# Reading a nanobody interface with a DUF2190 family protein

The target is a DUF2190 family protein, or possibly one domain of it. The site considered here spans an N-terminal helix, several strands and their neighbouring loops.

Target sequence: MPFIRDASFDAALGDVNDGTRIDICSQEPTTYAEATSTYTLGNKTGLTVGAPADRSPSGRKVTVPAITDGSVTGTGTATHWALTNGTDTLYATGALASSQGVTSGNTFTLDAIDIGIADAA

Starting nanobody (VHH) sequence: EVQLVESGGGLVQAGGSLRLFCAASGFTLSASIMAWLRQAPGKRREWVALILPEDFTHYAKSVKDRFTISRDNAKNTVSLQMNSLKPEDTAIYFCAKIGYSQHGGDDSWGQGTQVTVSS

Co-folded model of the target and the binder:
């Protein structure tokens, strides 16, 4: 049965849950500034990331909702996404399923992203 | 391929200290959410500490103020400094990389390192 769950674990996932901005990036950022300025090719702000929830078959997760109308702000090839609080904190990054060529002024989309850890078997 | 190898476990007296290490490879450590978990005999695995990008940290209530998670990106290592150890801290300690996915995460775990705290 899954029992990694406690208040401290959900609080840690809650920090990721506080993400309000996702960027698409030309390479994997390691800082907030890299995610939102140096490497960004586009963003979506005002995200509602859900509270931590059970992950099937086990563990806990937060879900970044699908993006249907992200704003492309730079022309290039996006390879990564980055989740931040929009002010000073980088929460998480990941590779896009495939790279995307984007053109400034267009929009981008992303499927929903689950972030979490499975319980040990 | 992600690889995580824990070390630094051992036998220590109550009130003592140990530092655990996790050697990481196959991914960008500085951009990853990393965790320490532990499993006592006959118990379920429990979360101990978490470190986010830019070294934001979180701790289980039972270890807060006694344990410190940190990472050294140049050496690709994550550490857990454990102070004021108690017999109830006896467990196998695991290093983990938190995964992500549209369908669930690809989490990675080490083999674990044994910590035994004697009274």
């Amino acid at each position: 049965m899954p029992f990694i769950r406690d208040a401290s674990f959900d609080a840690a996932l809650g920090d990721v849950n506080d993400g309000t901005r996702i960027d698409i990036c030309s390479q994997e950022p390691t800082t907030y500034a890299e995610a939102t300025s140096t490497y960004t090719l586009g963003n979506k702000t005002g995200l509602t990331v859900g509270a931590p929830a059970d992950r099937s078959p086990s563990g806990r997760k937060v879900t970044v909702p699908a993006i249907t109308d992200g704003s492309v702000t730079g022309t290039g090839t996006a390879t990564h996404w980055a989740l931040t609080n929009g002010t000073d904190t980088l929460y998480a990054t990941g590779a896009l399923a495939s790279s995307q060529g984007v053109t400034s002024g267009n929009t981008f989309t992303l499927d929903a992203i689950d972030i979490g850890i499975a319980d040990a078997a | 391929e992600v690889q995580l190898v824990e070390s630094g476990g051992g036998l220590v007296q109550a009130g003592g200290s140990l530092r655990l290490f996790c050697a990481a490879s196959g991914f960008t450590l500085s951009a990853s959410i990393m965790a320490w978990l532990r499993q006592a005999p006959g118990k379920r695995r429990e979360w101990v500490a978490l470190i986010l990008p830019e070294d934001f940290t979180h701790y289980a209530k039972s270890v807060k103020d006694r344990f410190t998670i940190s990472r050294d990106n140049a050496k690709n290592t994550v550490s857990l400094q454990m102070n004021s150890l108690k017999p109830e801290d006896t467990a196998i300690y695991f290093c983990a990389k938190i995964g992500y996915s549209q369908h669930g995460g690809d989490d990675s775990w080490g083999q674990g390192t044994q910590v035994t705290v004697s009274s």

Numbering runs sequentially along each chain and follows no antibody scheme. All structures and outcomes here are computed predictions, untested by experiment. Each variant is built on the template, the best design so far, and compared with it.

## CDR3 and the edge of CDR2

What does H103R do in CDR3? The starting nanobody has no reliably modelled position on the target, so no contacts can be assigned to its histidine. The substitution is predicted to be neutral. The arginine finds no consistent partner, and the template is unchanged.

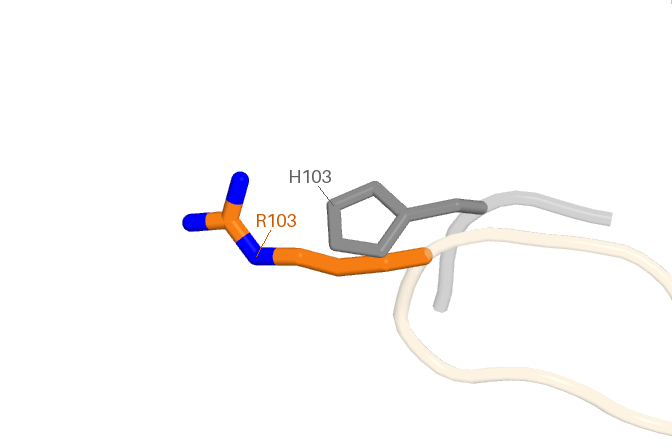
H103R is shown with the old side chain gray and the new one orange, with no target residue (blue in close-ups) near enough to draw. Throughout, dashed lines are the polar contacts of just the one model drawn; the discussion ignores those that don't recur across predictions.

How does Y59S/D107M fare, changing a CDR2 tyrosine and a CDR3 aspartate whose contacts are equally uncertain? It ranks level with the template and is set aside. The serine makes no lasting contact, and the methionine only grazes target A118.

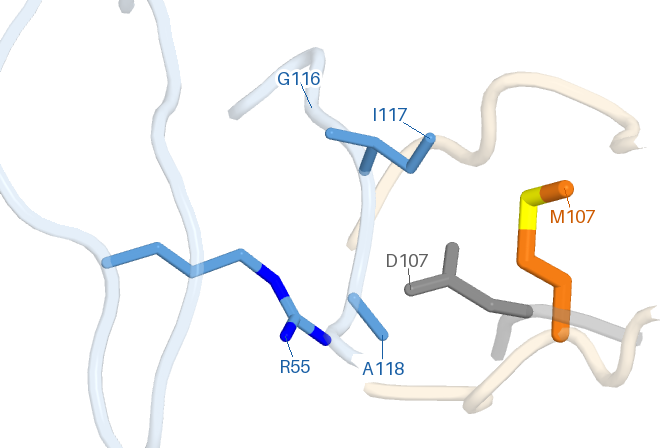
D107M is shown with target R55, G116, I117 and A118.

What about G99M/Y100I, at adjacent CDR3 positions that also lack defined partners? The ranking hardly moves, so the template stays. The nanobody still cannot be placed reliably, leaving no contacts to interpret.

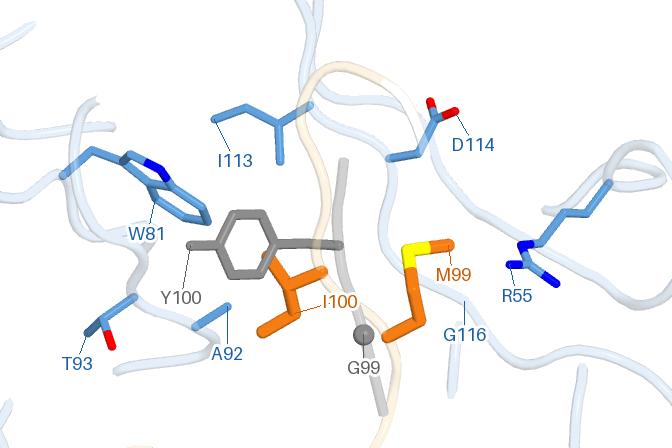
G99M/Y100I is shown with target residues including R55, W81, T93 and G116.

## CDR1 and CDR2 beside the helix

What follows from A31V/L52Y, which enlarges one residue in CDR1 and one in CDR2, neither with assignable contacts? The variant outperforms the start in silico and becomes the template. In the now defined complex, the valine rests against target E28 and T30, while the tyrosine lies against target Y91 and hydrogen-bonds to the backbone of A12 in the helix. A ring tipped with a hydroxyl may anchor the loop, but this variant alone cannot apportion credit.

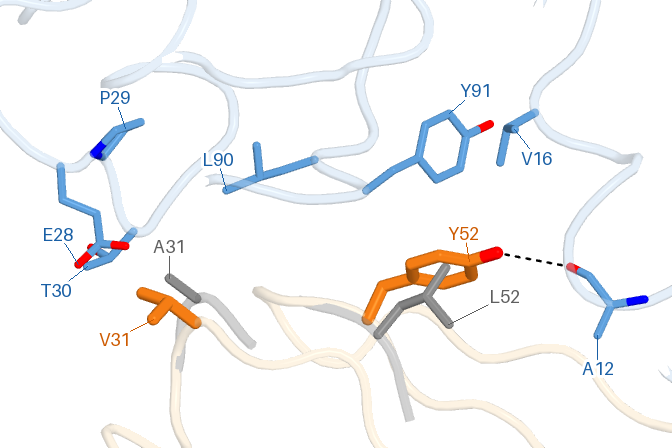
A31V/L52Y is shown with target residues including A12, E28, T30 and Y91.

How does Y52I compare, replacing the tyrosine that meets target A12 and Y91? It ranks lower and is dropped. Isoleucine still reaches Y91, but its side chain cannot make the hydrogen bond, a plausible cause of the loss. Farther away, binder W109 loses its bond to the backbone of target A118.

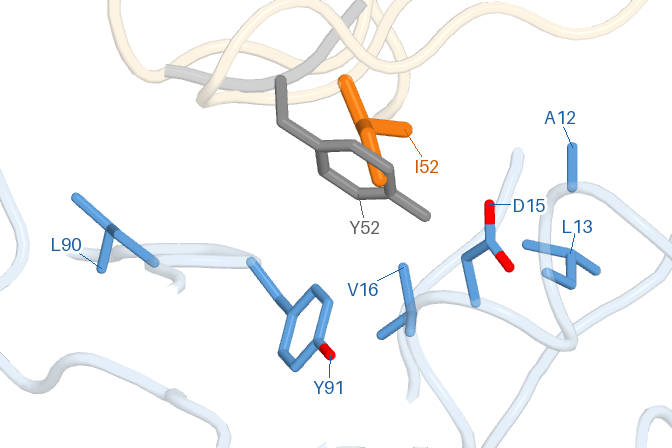
Y52I is shown with target residues including A12, V16 and Y91.

What happens with E54L, where the binder's glutamate touches target T31 and hydrogen-bonds to the backbone of Y32? Predicted affinity falls, and the glutamate stays. Leucine only brushes target D88, T89 and L90, while binder P53 loses its contact with L90. A polar attachment seems to have been traded for little hydrophobic burial.

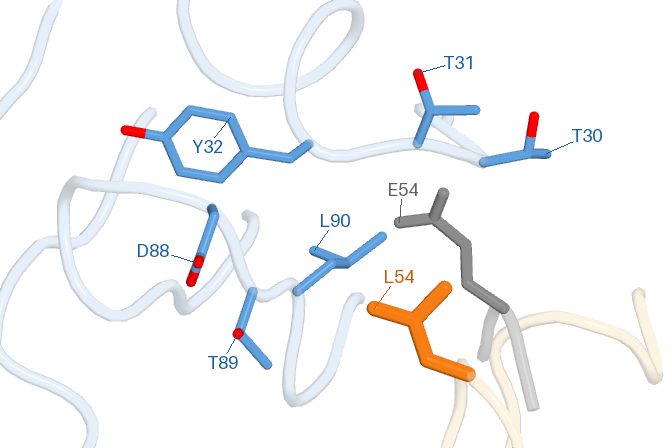
E54L is shown with target residues including T31, Y32, T89 and L90.

## Around the C-terminal strand

What is the effect of G99Y, given that the binder's glycine pairs backbone to backbone with target G116? It is predicted to be deleterious and is not kept. The pairing survives and the ring meets target R55, but binder W109 loses its bond to target A118. Added bulk may shift how the loop sits along the strand.

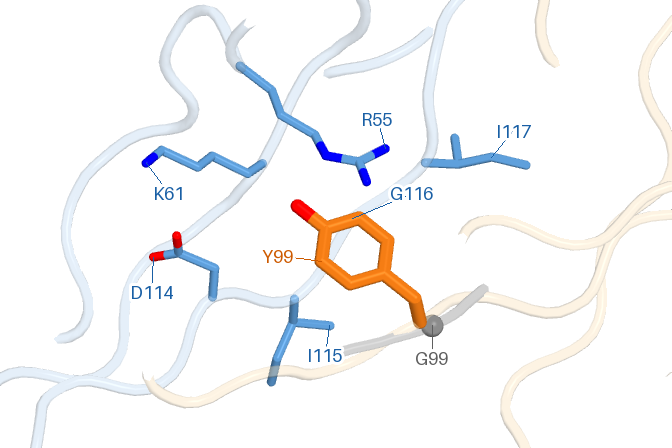
G99Y is shown with target residues including R55, I115, G116 and I117.

Where does F56N/S101N rank? The phenylalanine leans on target T89, and the serine contacts target D114 and hydrogen-bonds to its backbone. The pair is predicted to be neutral, leaving the template as it is. Binder N101 reproduces the serine's contacts, while N56 gives up T89 and merely skims target D15, suggesting that the phenyl ring contributes little.

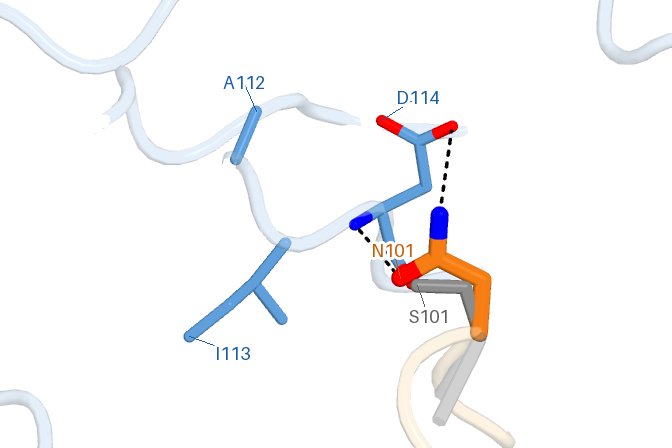
S101N is shown with target A112, I113 and D114.

What does G99Y/D107L do? The glycine pairs with target G116, while the aspartate forms a salt bridge with target R55, touches I117 and bonds to the backbone of A118. The result is a large predicted loss, and the variant is discarded. The complex can no longer be modelled reliably. Since G99Y alone costs less, removing the charge opposite R55 probably adds to the damage.

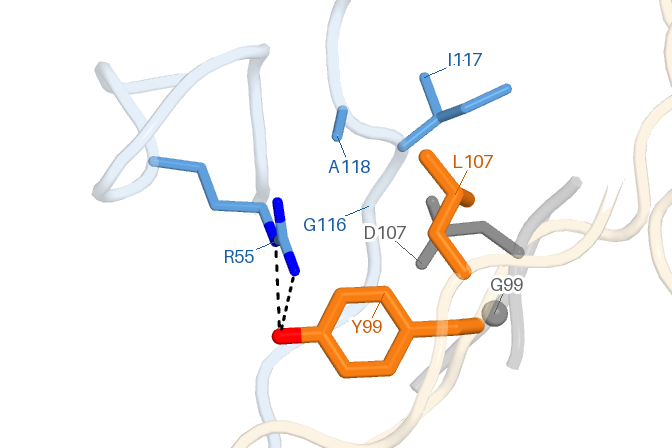
G99Y/D107L is shown with target R55, G116, I117 and A118.

And G99Y/D107E, replacing the same partners of target G116 and R55? It underperforms the template in silico, though less severely, and is also dropped. The tyrosine keeps the backbone pairing and the glutamate keeps the salt bridge. The outcome resembles G99Y alone, consistent with an acid being useful at binder position 107, at least alongside Y99.

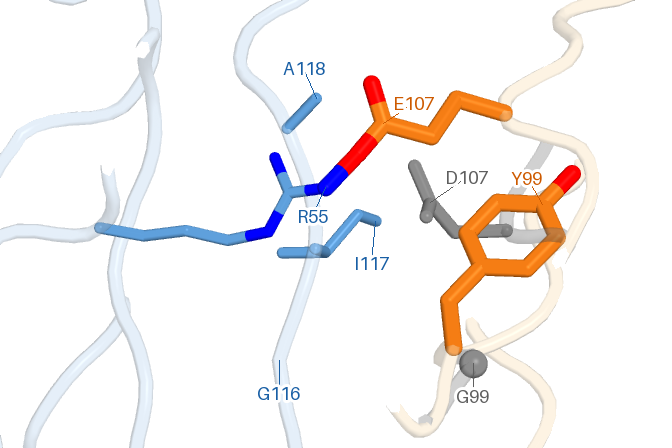
G99Y/D107E is shown with target R55, G116, I117 and A118.

## The surface facing CDR1 and CDR2

What comes of V31A, which trims the valine lying against target E28 and T30? Predicted affinity is about unchanged, and the template keeps valine. Alanine still touches E28, and its backbone bonds to target T93. Because this variant differs from the start only by L52Y, the tyrosine appears sufficient for the earlier gain.

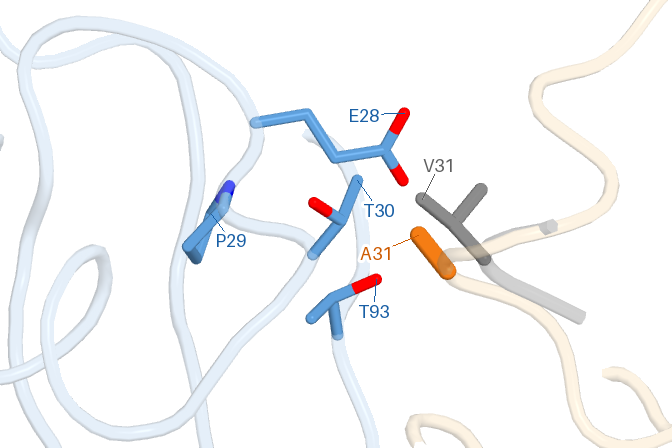
V31A is shown with target E28, P29, T30 and T93.

How does E54Y fare, putting a ring in place of the glutamate that meets target T31 and Y32? It ranks lower and is left behind. The tyrosine bonds to target D15 and lies against T89 and Y91, but the glutamate's contacts disappear, as does the one between binder P53 and target L90. Leucine incurs these losses too, so the original arrangement may seat CDR2 better.

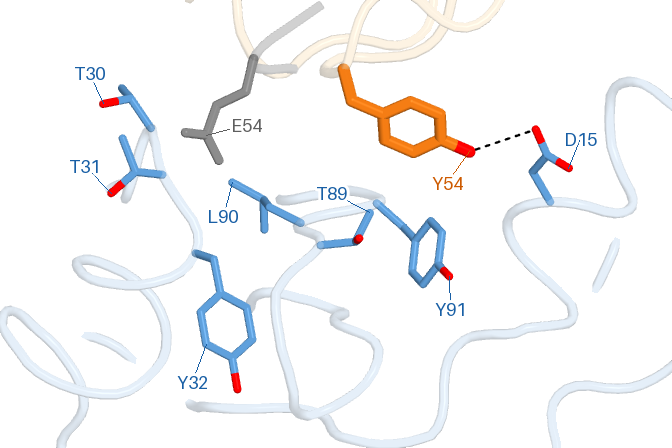
E54Y is shown with target residues including D15, T31, Y32, T89 and Y91.

What if Y52L restores the starting residue, replacing the tyrosine at target A12 and Y91? Predicted affinity falls, so tyrosine remains. Leucine makes only glancing contact with target D15, V16 and Y91. Like isoleucine, it lacks the reach and hydroxyl of tyrosine, suggesting that hydrophobicity alone is insufficient here.

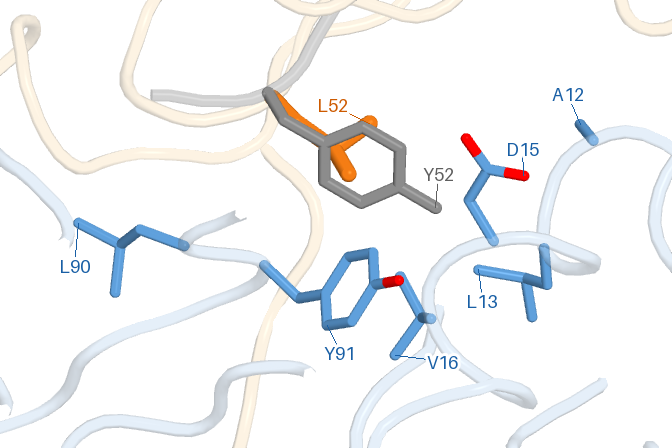
Y52L is shown with target residues including A12, D15, V16 and Y91.

What does F56R bring to a position where phenylalanine touches target T89? It brings a predicted gain and becomes the template. Arginine retains that contact, forms a salt bridge with target D15 and hydrogen-bonds to the backbone of L90. Its long stem and charged tip probably span the space between loop and helix, as the shorter, uncharged asparagine does not.

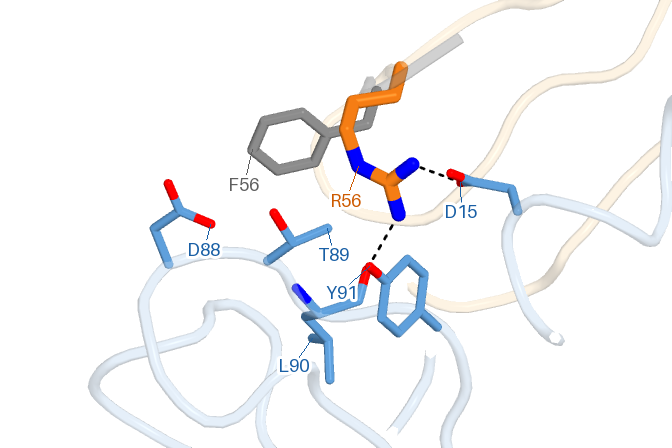
F56R is shown with target residues including D15, T89 and L90.

How does arginine behave nearby, in Y52R? In the current template, the tyrosine bonds to the backbone of target A12 and rests against D15 and V16. The variant ranks far lower and is rejected. Arginine touches D15 and V16 and adds a salt bridge to D15, but the A12 bond is gone. Binder framework residues L37, R44 and R45 also lose contacts with target I4, F3 and R5, respectively. With binder R56 already beside D15, another positive charge may unsettle the whole fit.

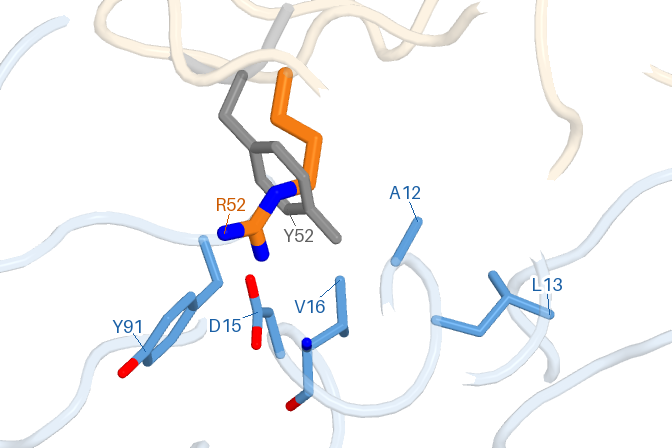
Y52R is shown with target residues including A12, D15 and V16.

## CDR3 across the strands

What happens when Y100T shrinks a binder residue that contacts target W81 and G94 and bonds to the backbone of A95? The substitution is predicted to be beneficial and joins the template. Threonine nestles against target W81 and I115, bonds to W81 through its own backbone and also bonds to the backbone of T93. Binder Q102 gains a contact with target L96 and bonds to the backbones of A95 and A97, although binder S101 loses its pairing with target D114 and binder L37 leaves target I4. The smaller side chain probably lets CDR3 settle closer to this stretch of backbone.

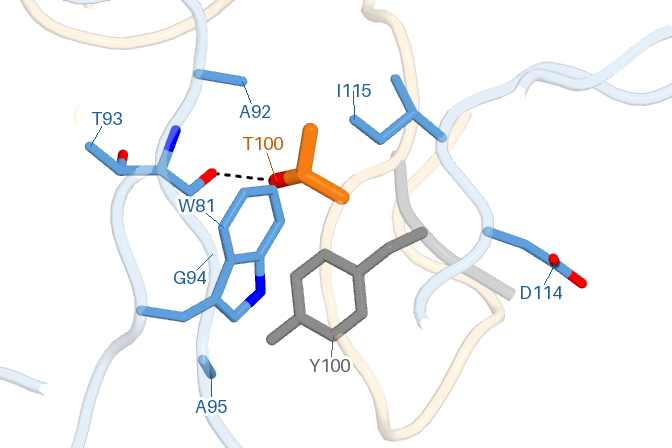
Y100T is shown with target residues including W81, T93, A95 and I115.

## The CDR1 rim

What does an extra carbon do in V31I, where valine meets target E28 and T30? It is predicted to be neutral, and valine stays. Isoleucine touches the same residues, and binder L37 regains target I4. As alanine is also tolerated, size seems to matter little over this range.

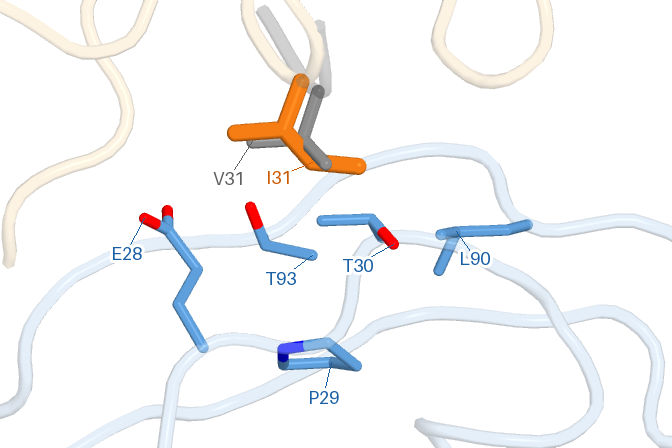
V31I is shown with target residues including E28, P29 and T30.

How about S30T, at a binder serine that only grazes target T30? It ranks alongside the template and is not adopted. The new threonine has no stable partner, suggesting a peripheral position. Binder L37 again meets target I4, without evident benefit.

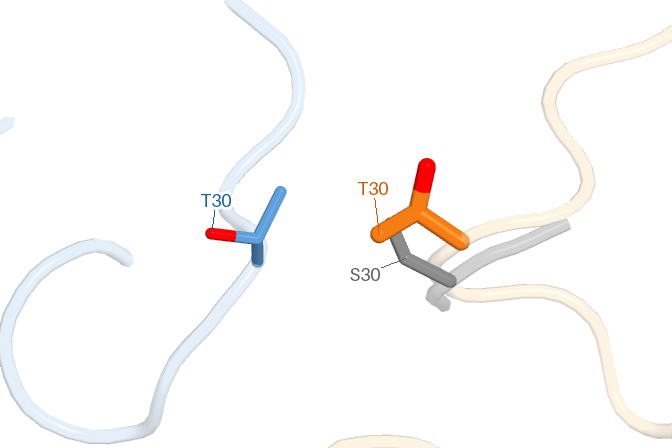
The binder's S30T is shown with target T30.

## The whole interface

The best design carries A31V/L52Y/F56R/Y100T. It ranks far higher than the start, and its interface is predicted with confidence.

Its sequence: EVQLVESGGGLVQAGGSLRLFCAASGFTLSVSIMAWLRQAPGKRREWVALIYPEDRTHYAKSVKDRFTISRDNAKNTVSLQMNSLKPEDTAIYFCAKIGTSQHGGDDSWGQGTQVTVSS

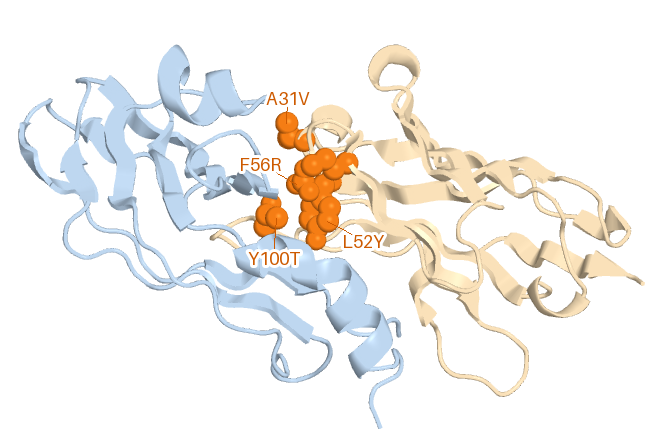
The whole complex is shown with the target pale blue, the binder pale orange and the side chains of A31V/L52Y/F56R/Y100T as orange spheres.

At the target's helix, the predictions favor tyrosine at binder position 52, bonding to the A12 backbone, and arginine at 56, pairing with D15. Glutamate is preferred at 54, beside target T31. In CDR3 they favor glycine at 99 against target G116, a compact threonine at 100 beside W81, and an acid at 107 facing R55. Binder framework residues R45, W47 and W109 also engage the target's terminal segments and helix in the model, although no variant tests them.

The predictions disfavor leucine, isoleucine and especially arginine at binder position 52, leucine or tyrosine at 54, and tyrosine at 99, particularly when the acid at 107 is also removed. Positions 30 and 31 tolerate the modest changes tried. Overall, they favor side chains that add polar contacts while letting the binder keep its hydrogen bonds to much of the target's exposed backbone.